# Worked Problems in Binder Design: A Nanobody Against Bacterial Ribosomal Protein uS9

The target is the small ribosomal subunit protein uS9 from Bacteria, and the binder is a nanobody of 120 residues. The structures and the verdicts on binding all come from a prediction model's reading of the interface, not from the lab.

Target sequence: MVHSEQFVEGVGRRKSASARVRISPRSQADESVMYVNERELGEYFDSSALQTTAYAPLRVAGSDNVFFVTVQVRGGGTTGHAEAIQLGLARALEAYDSELRRALKDNGYLSRDPRVKERKKPGLRKARKHPEWSKR

Starting nanobody: QVKLQQSGGGLVQPGGSLRLSCAASESLSSFIEYGWYRQAPGNQRELVATIRRSGKINYADSVKGRFTISRDNAKNTVYLQMNNLEPGDTAVYYCNLIRITSDFGIPEYWGQGTQVTVSS

Modelled complex:
Amino acid sequence: MVHSEQFVEGVGRRKSASARVRISPRSQADESVMYVNERELGEYFDSSALQTTAYAPLRVAGSDNVFFVTVQVRGGGTTGHAEAIQLGLARALEAYDSELRRALKDNGYLSRDPRVKERKKPGLRKARKHPEWSKR
Amino acid sequence: QVKLQQSGGGLVQPGGSLRLSCAASESLSSFIEYGWYRQAPGNQRELVATIRRSGKINYADSVKGRFTISRDNAKNTVYLQMNNLEPGDTAVYYCNLIRITSDFGIPEYWGQGTQVTVSS
């Protein structure tokens, strides 16, 4: 069986960015490799911080789980790309091996509260408490 | 269609050397990984060596220090230099190239296989 033809997909969104992330097990390899829009991770992101953000969920999977990771990302800016990829990758890993779920959640990679990353700080302004006095 | 043409195998005495070649019908730059695998009768196919487009190389423990994978982008050819050959290296050797597609698939392409026989 050719492992590279089988994949598990997760989707992540952040701001206006959307990432479809596919993982396929690598046999006999020492480390995972990521390709984003056909470019290797280090080629796609100039910033090592953004590379780390995108890659981070793979560290939870440990050395026993080595993958080809392929990503199709669109929309948003580069920070949104890296964060969307992180979420999509975490979701793909959870779907691949449910035993990874707890570790992924404990590290914050499975954002159960979308307000963690989408939360605005509107300055505590609720709509003013004036009822609809102007009904006319 | 991608086609991979292998050459360079044969019969060699223990301690001898061979160089395997794998010529691709397309530019090597269009692939993300290049490798050599081998299969002896009755065994599963096993990894021998890989090189990523970035240049990172990995070898099986059984061949480290004896085998060297390389590529020549101008000739679209991947090589395996095999030194200090042992009878346990007897196998059919296959080159393997991996591409990433625009729909983010990772198709693999295999050469036809080259017999290497290390005589006793």

Residues are numbered straight along each chain, not by an antibody scheme.

In the starting model, all three CDR loops of the nanobody meet the target. In CDR1, Ile32 rests on the target's Tyr35, and Glu33 pairs with the target's Arg26. In CDR2, Arg52 forms salt bridges with Glu31 and Glu40 of the target and leans on Val33, though it also sits near the like-charged Arg26. Lys56 pairs with Glu31.

CDR3 covers the target's strands. Ile98 and Ile106 lie on Phe68, Ile100 reaches Tyr35, Glu38 and Thr70, and Phe104 spreads over Arg20, Arg22, Thr70, Val71 and Gln72. The backbones of Ser102 and Phe104 add hydrogen bonds, as does that of Leu47 in the framework, which bonds to Gln28. This design is the first current lead.

## 1. Arg53Lys

Problem: How does the CDR2 swap Arg53Lys change affinity for the target?

Solution: It probably lowers it, so the current lead stays. Arg53 only grazes the target's Glu38, and Lys53 loses even that. The backbone of Arg45 gains a hydrogen bond to Gln28, which doesn't rescue the prediction. Charge is conserved here, so the likelier loss is arginine's larger head group.

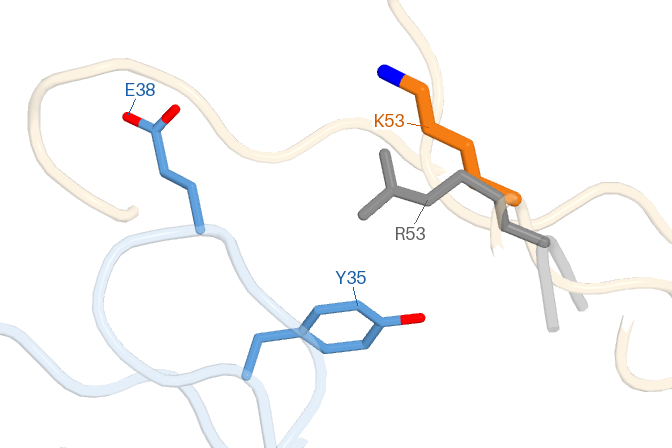
Arg53Lys beside the target's Tyr35 and Glu38, with the old side chain in gray, the new one in orange and the target's residues in blue. These views use one predicted model apiece and draw its polar contacts as dashes; a bond that most other predictions lack is treated as absent in the text.

## 2. Phe104Tyr and Ile106Gln

Problem: Do the paired CDR3 swaps Phe104Tyr and Ile106Gln bring about stronger binding than that of the current lead?

Solution: No, predicted binding weakens greatly, and neither swap is kept. In the lead, Phe104 covers Arg20, Arg22, Thr70, Val71 and Gln72, while Ile106 sits on Phe68 and Thr70. For the candidate, the model can't settle on a placement, so there are no new contacts to read. Both swaps add polarity to greasy positions, a plausible cause, but the pair can't be divided.

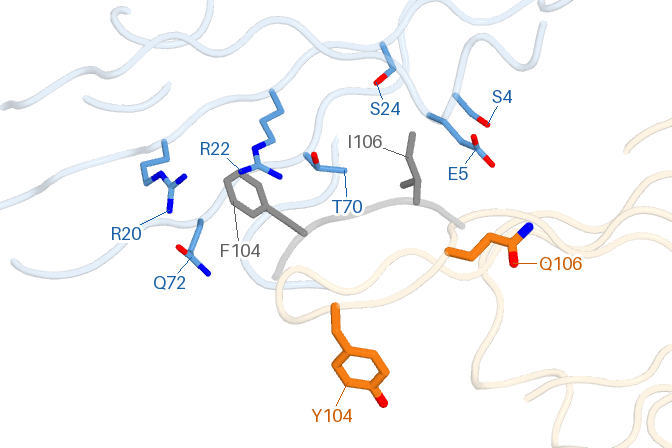
Phe104Tyr and Ile106Gln laid onto the earlier design's pose, with the target's Arg20, Arg22, Thr70 and Gln72 among the residues drawn.

## 3. Ser54Gly

Problem: Would you be able to tell whether the CDR2 swap Ser54Gly damages the interface between this nanobody and the target?

Solution: Yes, binding likely suffers, and Ser54 stays. Its contact with the target's Glu40 is slight, and glycine, having no side chain, makes none. In CDR3, Ile100 also loses its hold on Glu38. The missing polar group may matter, though so small a contact is thin evidence.

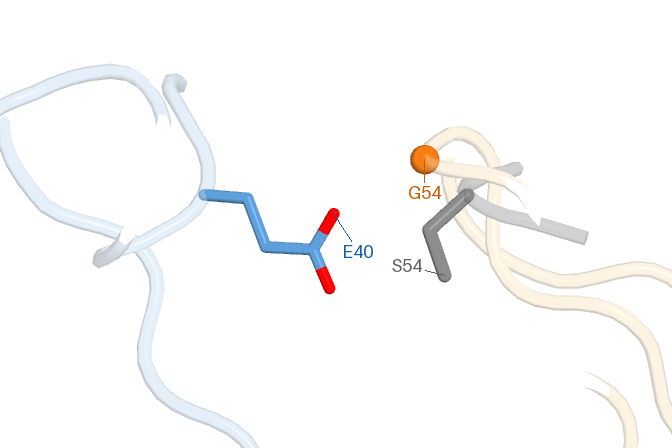
Ser54Gly near the target's Glu40.

## 4. Ile100Ala

Problem: Rate the CDR3 swap Ile100Ala as a modification to the nanobody's binding.

Solution: Harmful, most likely; the lead is unchanged. Ile100 touches Tyr35, Glu38 and Thr70 of the target, whereas Ala100 keeps only Tyr35. The backbone hydrogen bond from Phe104 to Thr70 disappears too. Arg53 gains a salt bridge with Glu43, but the prediction still falls. The simplest inference is size: alanine is too short to fill isoleucine's place.

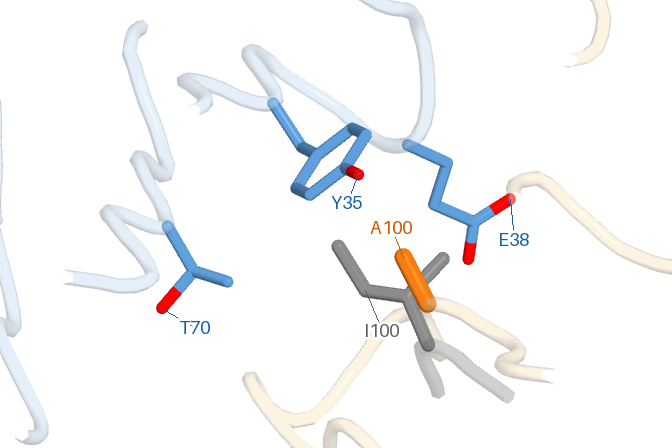
Ile100Ala with the target's Tyr35, Glu38 and Thr70.

## 5. Ser54Arg

Problem: Is binding to the target preserved, improved or reduced following the CDR2 swap Ser54Arg?

Solution: Reduced, by the prediction, so serine remains. On charge alone the swap looks attractive, since Arg54 now lies against two acidic target residues, Glu40 and Glu43. Elsewhere, the nanobody's Trp110 picks up Met1. The model shows no salt bridge from Arg54, however, and the contacts listed don't explain the drop. More contact doesn't guarantee a better prediction.

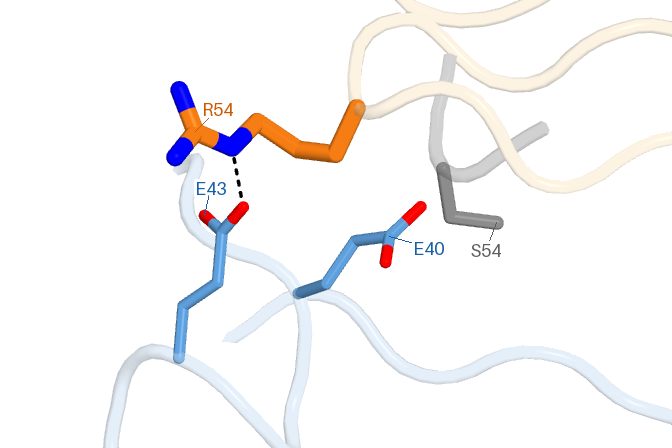
Ser54Arg with the target's Glu40 and Glu43.

## 6. Ser54Gly and Thr101Asn

Problem: Do Ser54Gly in CDR2 and Thr101Asn in CDR3 together render the nanobody less effective at binding the target?

Solution: Yes, less effective, as predicted, and both swaps are dropped. Gly54 again loses the faint touch on Glu40. Asn101 brushes the target's Glu38 just as Thr101 does, so it offers no visible gain. Ser54Gly is also unfavorable alone, in candidate 3, and may account for much of this result. Whether Thr101Asn helps or hurts remains open.

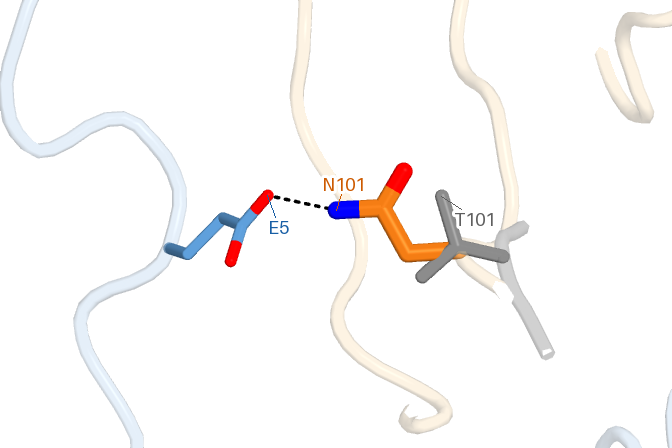
Thr101Asn, with the target's Glu5 drawn.

## 7. Arg53Ser

Problem: How does the CDR2 swap Arg53Ser change affinity for the target?

Solution: It probably lowers it, and Arg53 is retained. Ser53, like Lys53 before it, has no steady contact with the target, so the light touch on Glu38 is gone. The backbone of Arg45 gains a bond to Gln28, while that of Phe104 loses its bond to Thr70. Serine is short and uncharged, lysine long and charged; as both lose, arginine itself seems to suit this position.

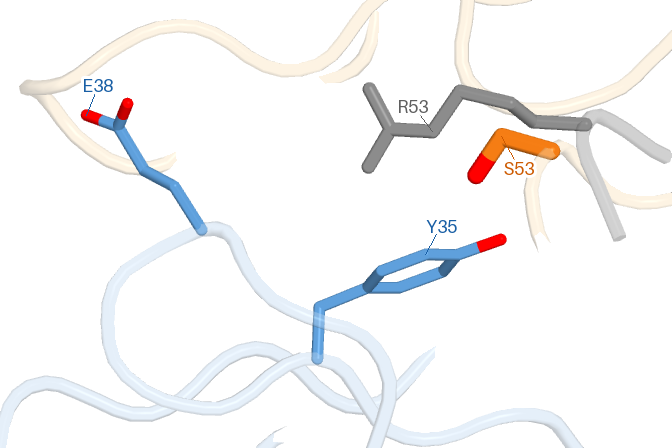
Arg53Ser near the target's Tyr35 and Glu38.

## 8. Phe104Asp

Problem: Does the CDR3 swap Phe104Asp bring about stronger binding than that of the current lead?

Solution: No, binding weakens in the prediction, and the lead holds. This is instructive, because Asp104 does find partners: it forms salt bridges with the target's Arg20 and Arg22 and a hydrogen bond to Gln72. Against that, it gives up the contact with Val71 and the backbone bond to Thr70, and Ile100 loses Glu38. The likely lesson is that new charge pairs don't repay the loss of a large greasy surface.

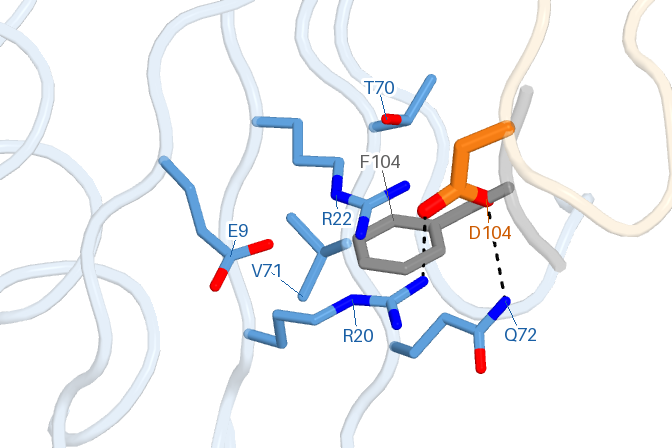
Phe104Asp among the target's Arg20, Arg22, Thr70, Val71 and Gln72.

## 9. Ser54Leu

Problem: Would you be able to tell whether the CDR2 swap Ser54Leu damages the interface between this nanobody and the target?

Solution: Yes, binding likely suffers, and the swap isn't carried forward. Leu54 lies more firmly on the target's Glu40 than Ser54 does, but a greasy side chain has little to offer a charged one. Glycine, arginine and leucine have now all fallen short here, so a small polar residue may be what fits.

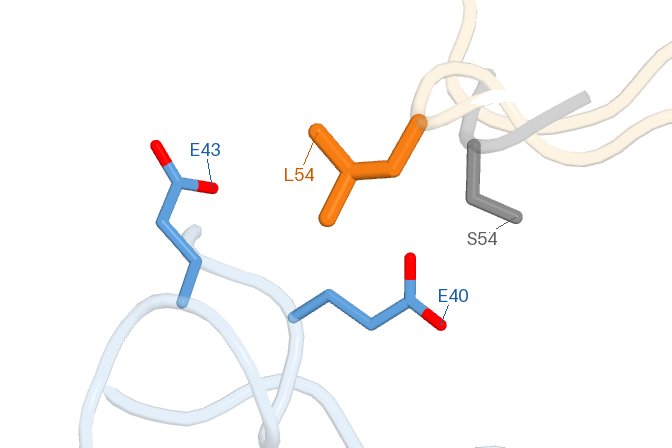
Ser54Leu with the target's Glu40 and Glu43.

## 10. Thr101Val and Ser102Lys

Problem: Rate the paired CDR3 swaps Thr101Val and Ser102Lys as a modification to the nanobody's binding.

Solution: Harmful, most likely, so neither enters the lead. Val101 loses the glancing touch on the target's Glu38. The backbone at position 102 keeps its hydrogen bond to Gln72 but not the one to Glu38. Nearby, Ile100 lets go of Glu38, and the backbone of Phe104 releases Thr70. CDR3 appears to be held less well, though the contacts can't say which swap is responsible.

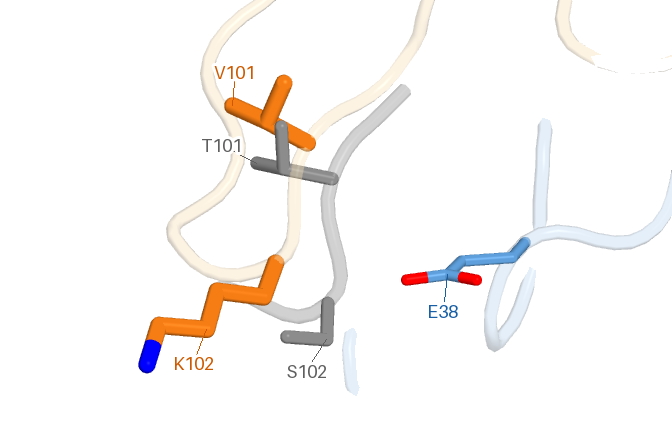
Thr101Val and Ser102Lys near the target's Glu38.

## 11. Arg52Asn and Phe104Glu

Problem: Is binding to the target preserved, improved or reduced following Arg52Asn in CDR2 and Phe104Glu in CDR3?

Solution: Reduced, and by a large margin in the prediction; the lead is untouched. Arg52 pairs with the target's Glu31 and Glu40, and asparagine carries no charge with which to replace those bridges. Phe104Glu puts an acid where the lead has a greasy ring. No reliable pose emerges, so the swaps' separate effects are hidden.

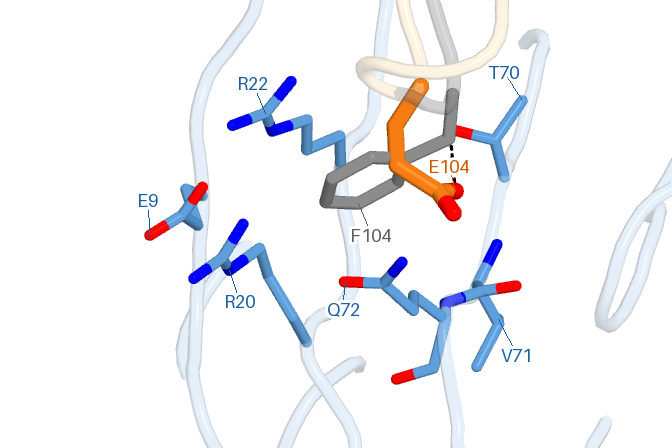
Phe104Glu among the target's Arg20, Arg22, Thr70, Val71 and Gln72.

## 12. Ser54Tyr and Lys56Arg

Problem: Do the paired CDR2 swaps Ser54Tyr and Lys56Arg render the nanobody less effective at binding the target?

Solution: Yes, much less effective, according to the prediction, and both are set aside. Lys56 pairs with the target's Glu31, a role arginine's charge could in principle fill. Tyr54 is far bulkier than serine and may be the harder one to fit. That is only a guess, since the model gives no dependable placement and the swaps were not separated.

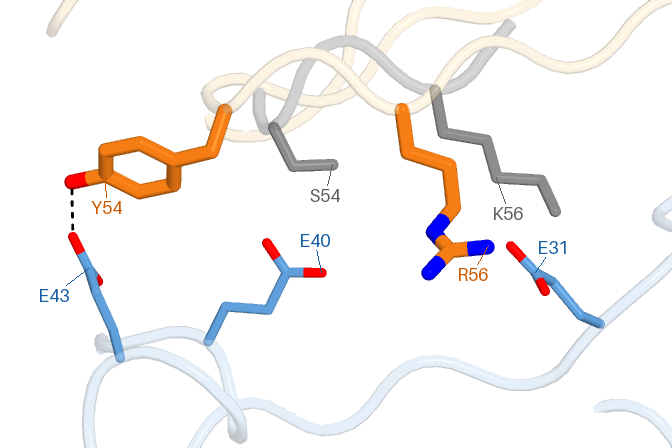
Ser54Tyr and Lys56Arg with the target's Glu31, Glu40 and Glu43.

## 13. Arg52Lys

Problem: How does the CDR2 swap Arg52Lys change affinity for the target?

Solution: It probably lowers it a great deal, so Arg52 stays. The swap keeps the positive charge, yet the model no longer places the nanobody with confidence. Arg52 serves two target acids, Glu31 and Glu40, while leaning on Val33. Lysine's smaller charged group may be less able to do all of that at once.

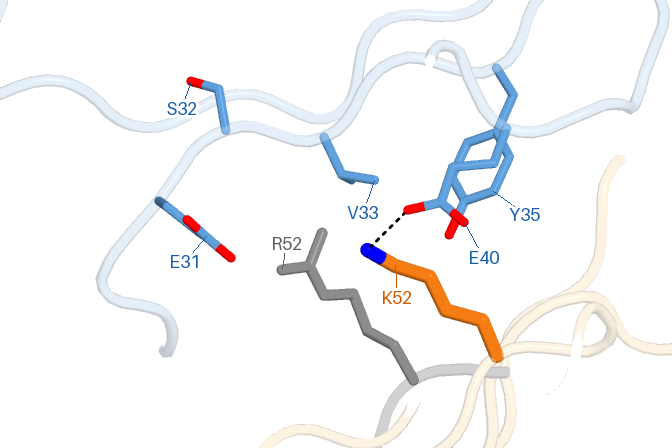
Arg52Lys with the target's Glu31, Ser32, Val33, Tyr35 and Glu40.

## 14. Pro107Arg

Problem: Does the CDR3 swap Pro107Arg bring about stronger binding than that of the current lead?

Solution: Yes, stronger binding is predicted, and Pro107Arg becomes part of the new current lead. Neither Pro107 nor Arg107 has a steady contact with the target, so the interface offers no explanation. The gain is best recorded as unexplained.

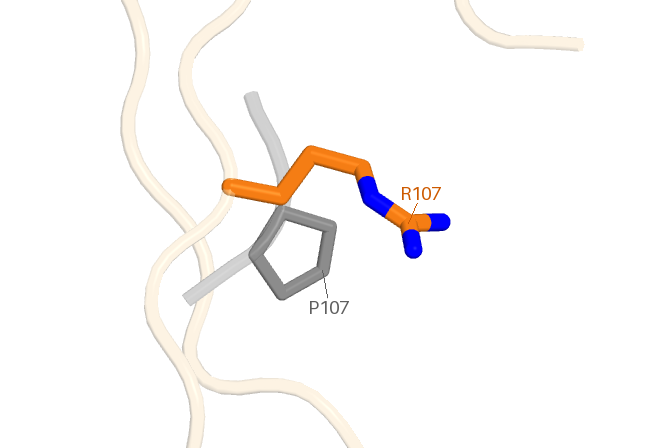
Pro107Arg, with no target residue close enough to be drawn.

## 15. Ile32Leu and Phe104His

Problem: Would you be able to tell whether Ile32Leu in CDR1 and Phe104His in CDR3, added to the lead carrying Arg107, damage the interface between this nanobody and the target?

Solution: Yes, binding likely suffers badly, and the lead with Arg107 stands. The contacts suggest otherwise: Leu32 still rests on the target's Tyr35, and His104 touches everything Phe104 did while adding hydrogen bonds to Arg22, Thr70, Val71 and Gln72. Histidine is aromatic but polar, which may cost something at a greasy position. The pairing with Ile32Leu keeps that tentative.

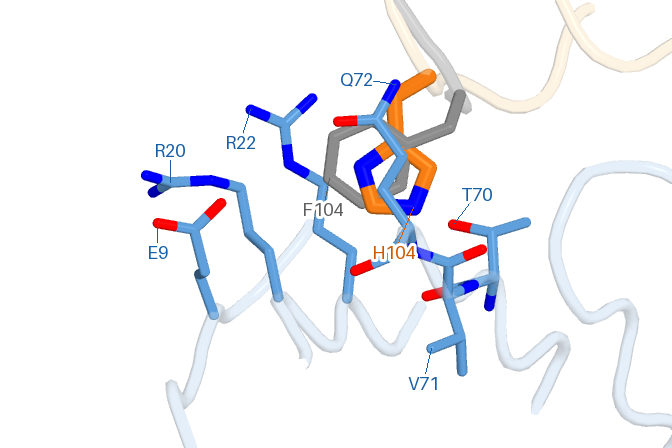
Phe104His among the target's Arg20, Arg22, Thr70, Val71 and Gln72.

## 16. Ser102Asp and Phe104Leu

Problem: Rate the paired CDR3 swaps Ser102Asp and Phe104Leu, made on the lead with Arg107, as a modification to the nanobody's binding.

Solution: Beneficial, most likely, and both swaps join Arg107 in the lead. Leu104 keeps every contact Phe104 had, including the backbone bond to Thr70, so a greasy side chain seems to matter more here than an aromatic one. Asp102 has no steady contact, but its unchanged neighbor Asp103 gains a salt bridge with the target's Arg22. The backbone of Leu47 also gains a bond to Gln28, while Ile106 loses Thr70. Credit belongs to the pair, not to either swap.

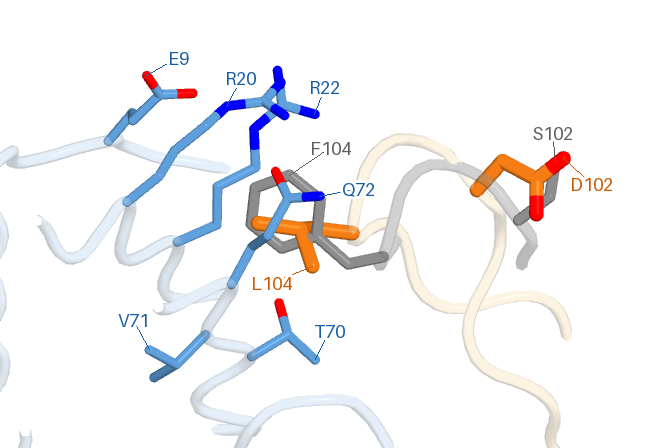
Ser102Asp and Phe104Leu, with the target's Arg20, Arg22, Thr70, Val71 and Gln72.

## The Final Design

The best design overall carries Pro107Arg, Ser102Asp and Phe104Leu.

Final nanobody: QVKLQQSGGGLVQPGGSLRLSCAASESLSSFIEYGWYRQAPGNQRELVATIRRSGKINYADSVKGRFTISRDNAKNTVYLQMNNLEPGDTAVYYCNLIRITDDLGIREYWGQGTQVTVSS

It is predicted to bind far better than the starting design, with moderate confidence in the modelled interface. Beyond the contacts just described, Arg53 now hydrogen-bonds to the backbone of the target's Glu38, and Ser54 bonds to Glu40.

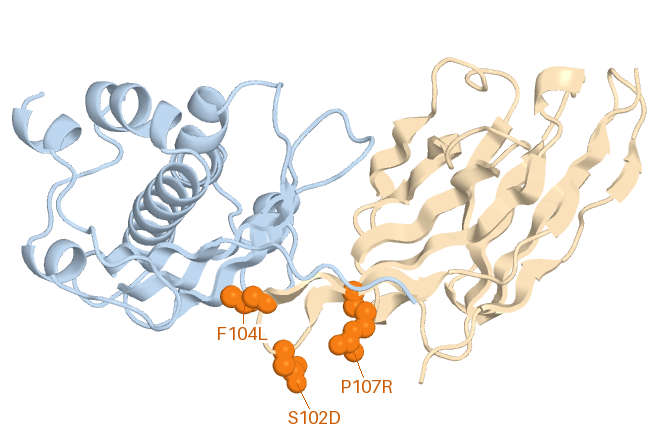
The whole final complex, with the target in pale blue, the nanobody in pale orange and the side chains that differ from the start as orange spheres.

## What This Target Wants From a Binder

The predictions favor a greasy CDR3 over the target's strands. At position 104, leucine or phenylalanine is preferred. Aspartate loses by itself despite its salt bridges, and tyrosine, glutamate and histidine appear only in losing pairs. Position 100 favors a side chain with isoleucine's bulk over alanine.

In CDR2, they favor arginine at 52, facing Glu31 and Glu40, where even lysine does much worse. Arginine is also preferred at 53 over lysine and serine. At 54, serine outlasts everything tried, so filling that spot with bulk or charge is best avoided. Lys56 pairs with Glu31, but its one replacement came alongside another swap, so its own weight is unknown.

Acidic residues near Arg22 and Arg26 look useful when they add to the greasy contacts instead of replacing them: Asp103 and Glu33 do this in the final model. Arginine at 107 is favored for reasons the contacts don't reveal.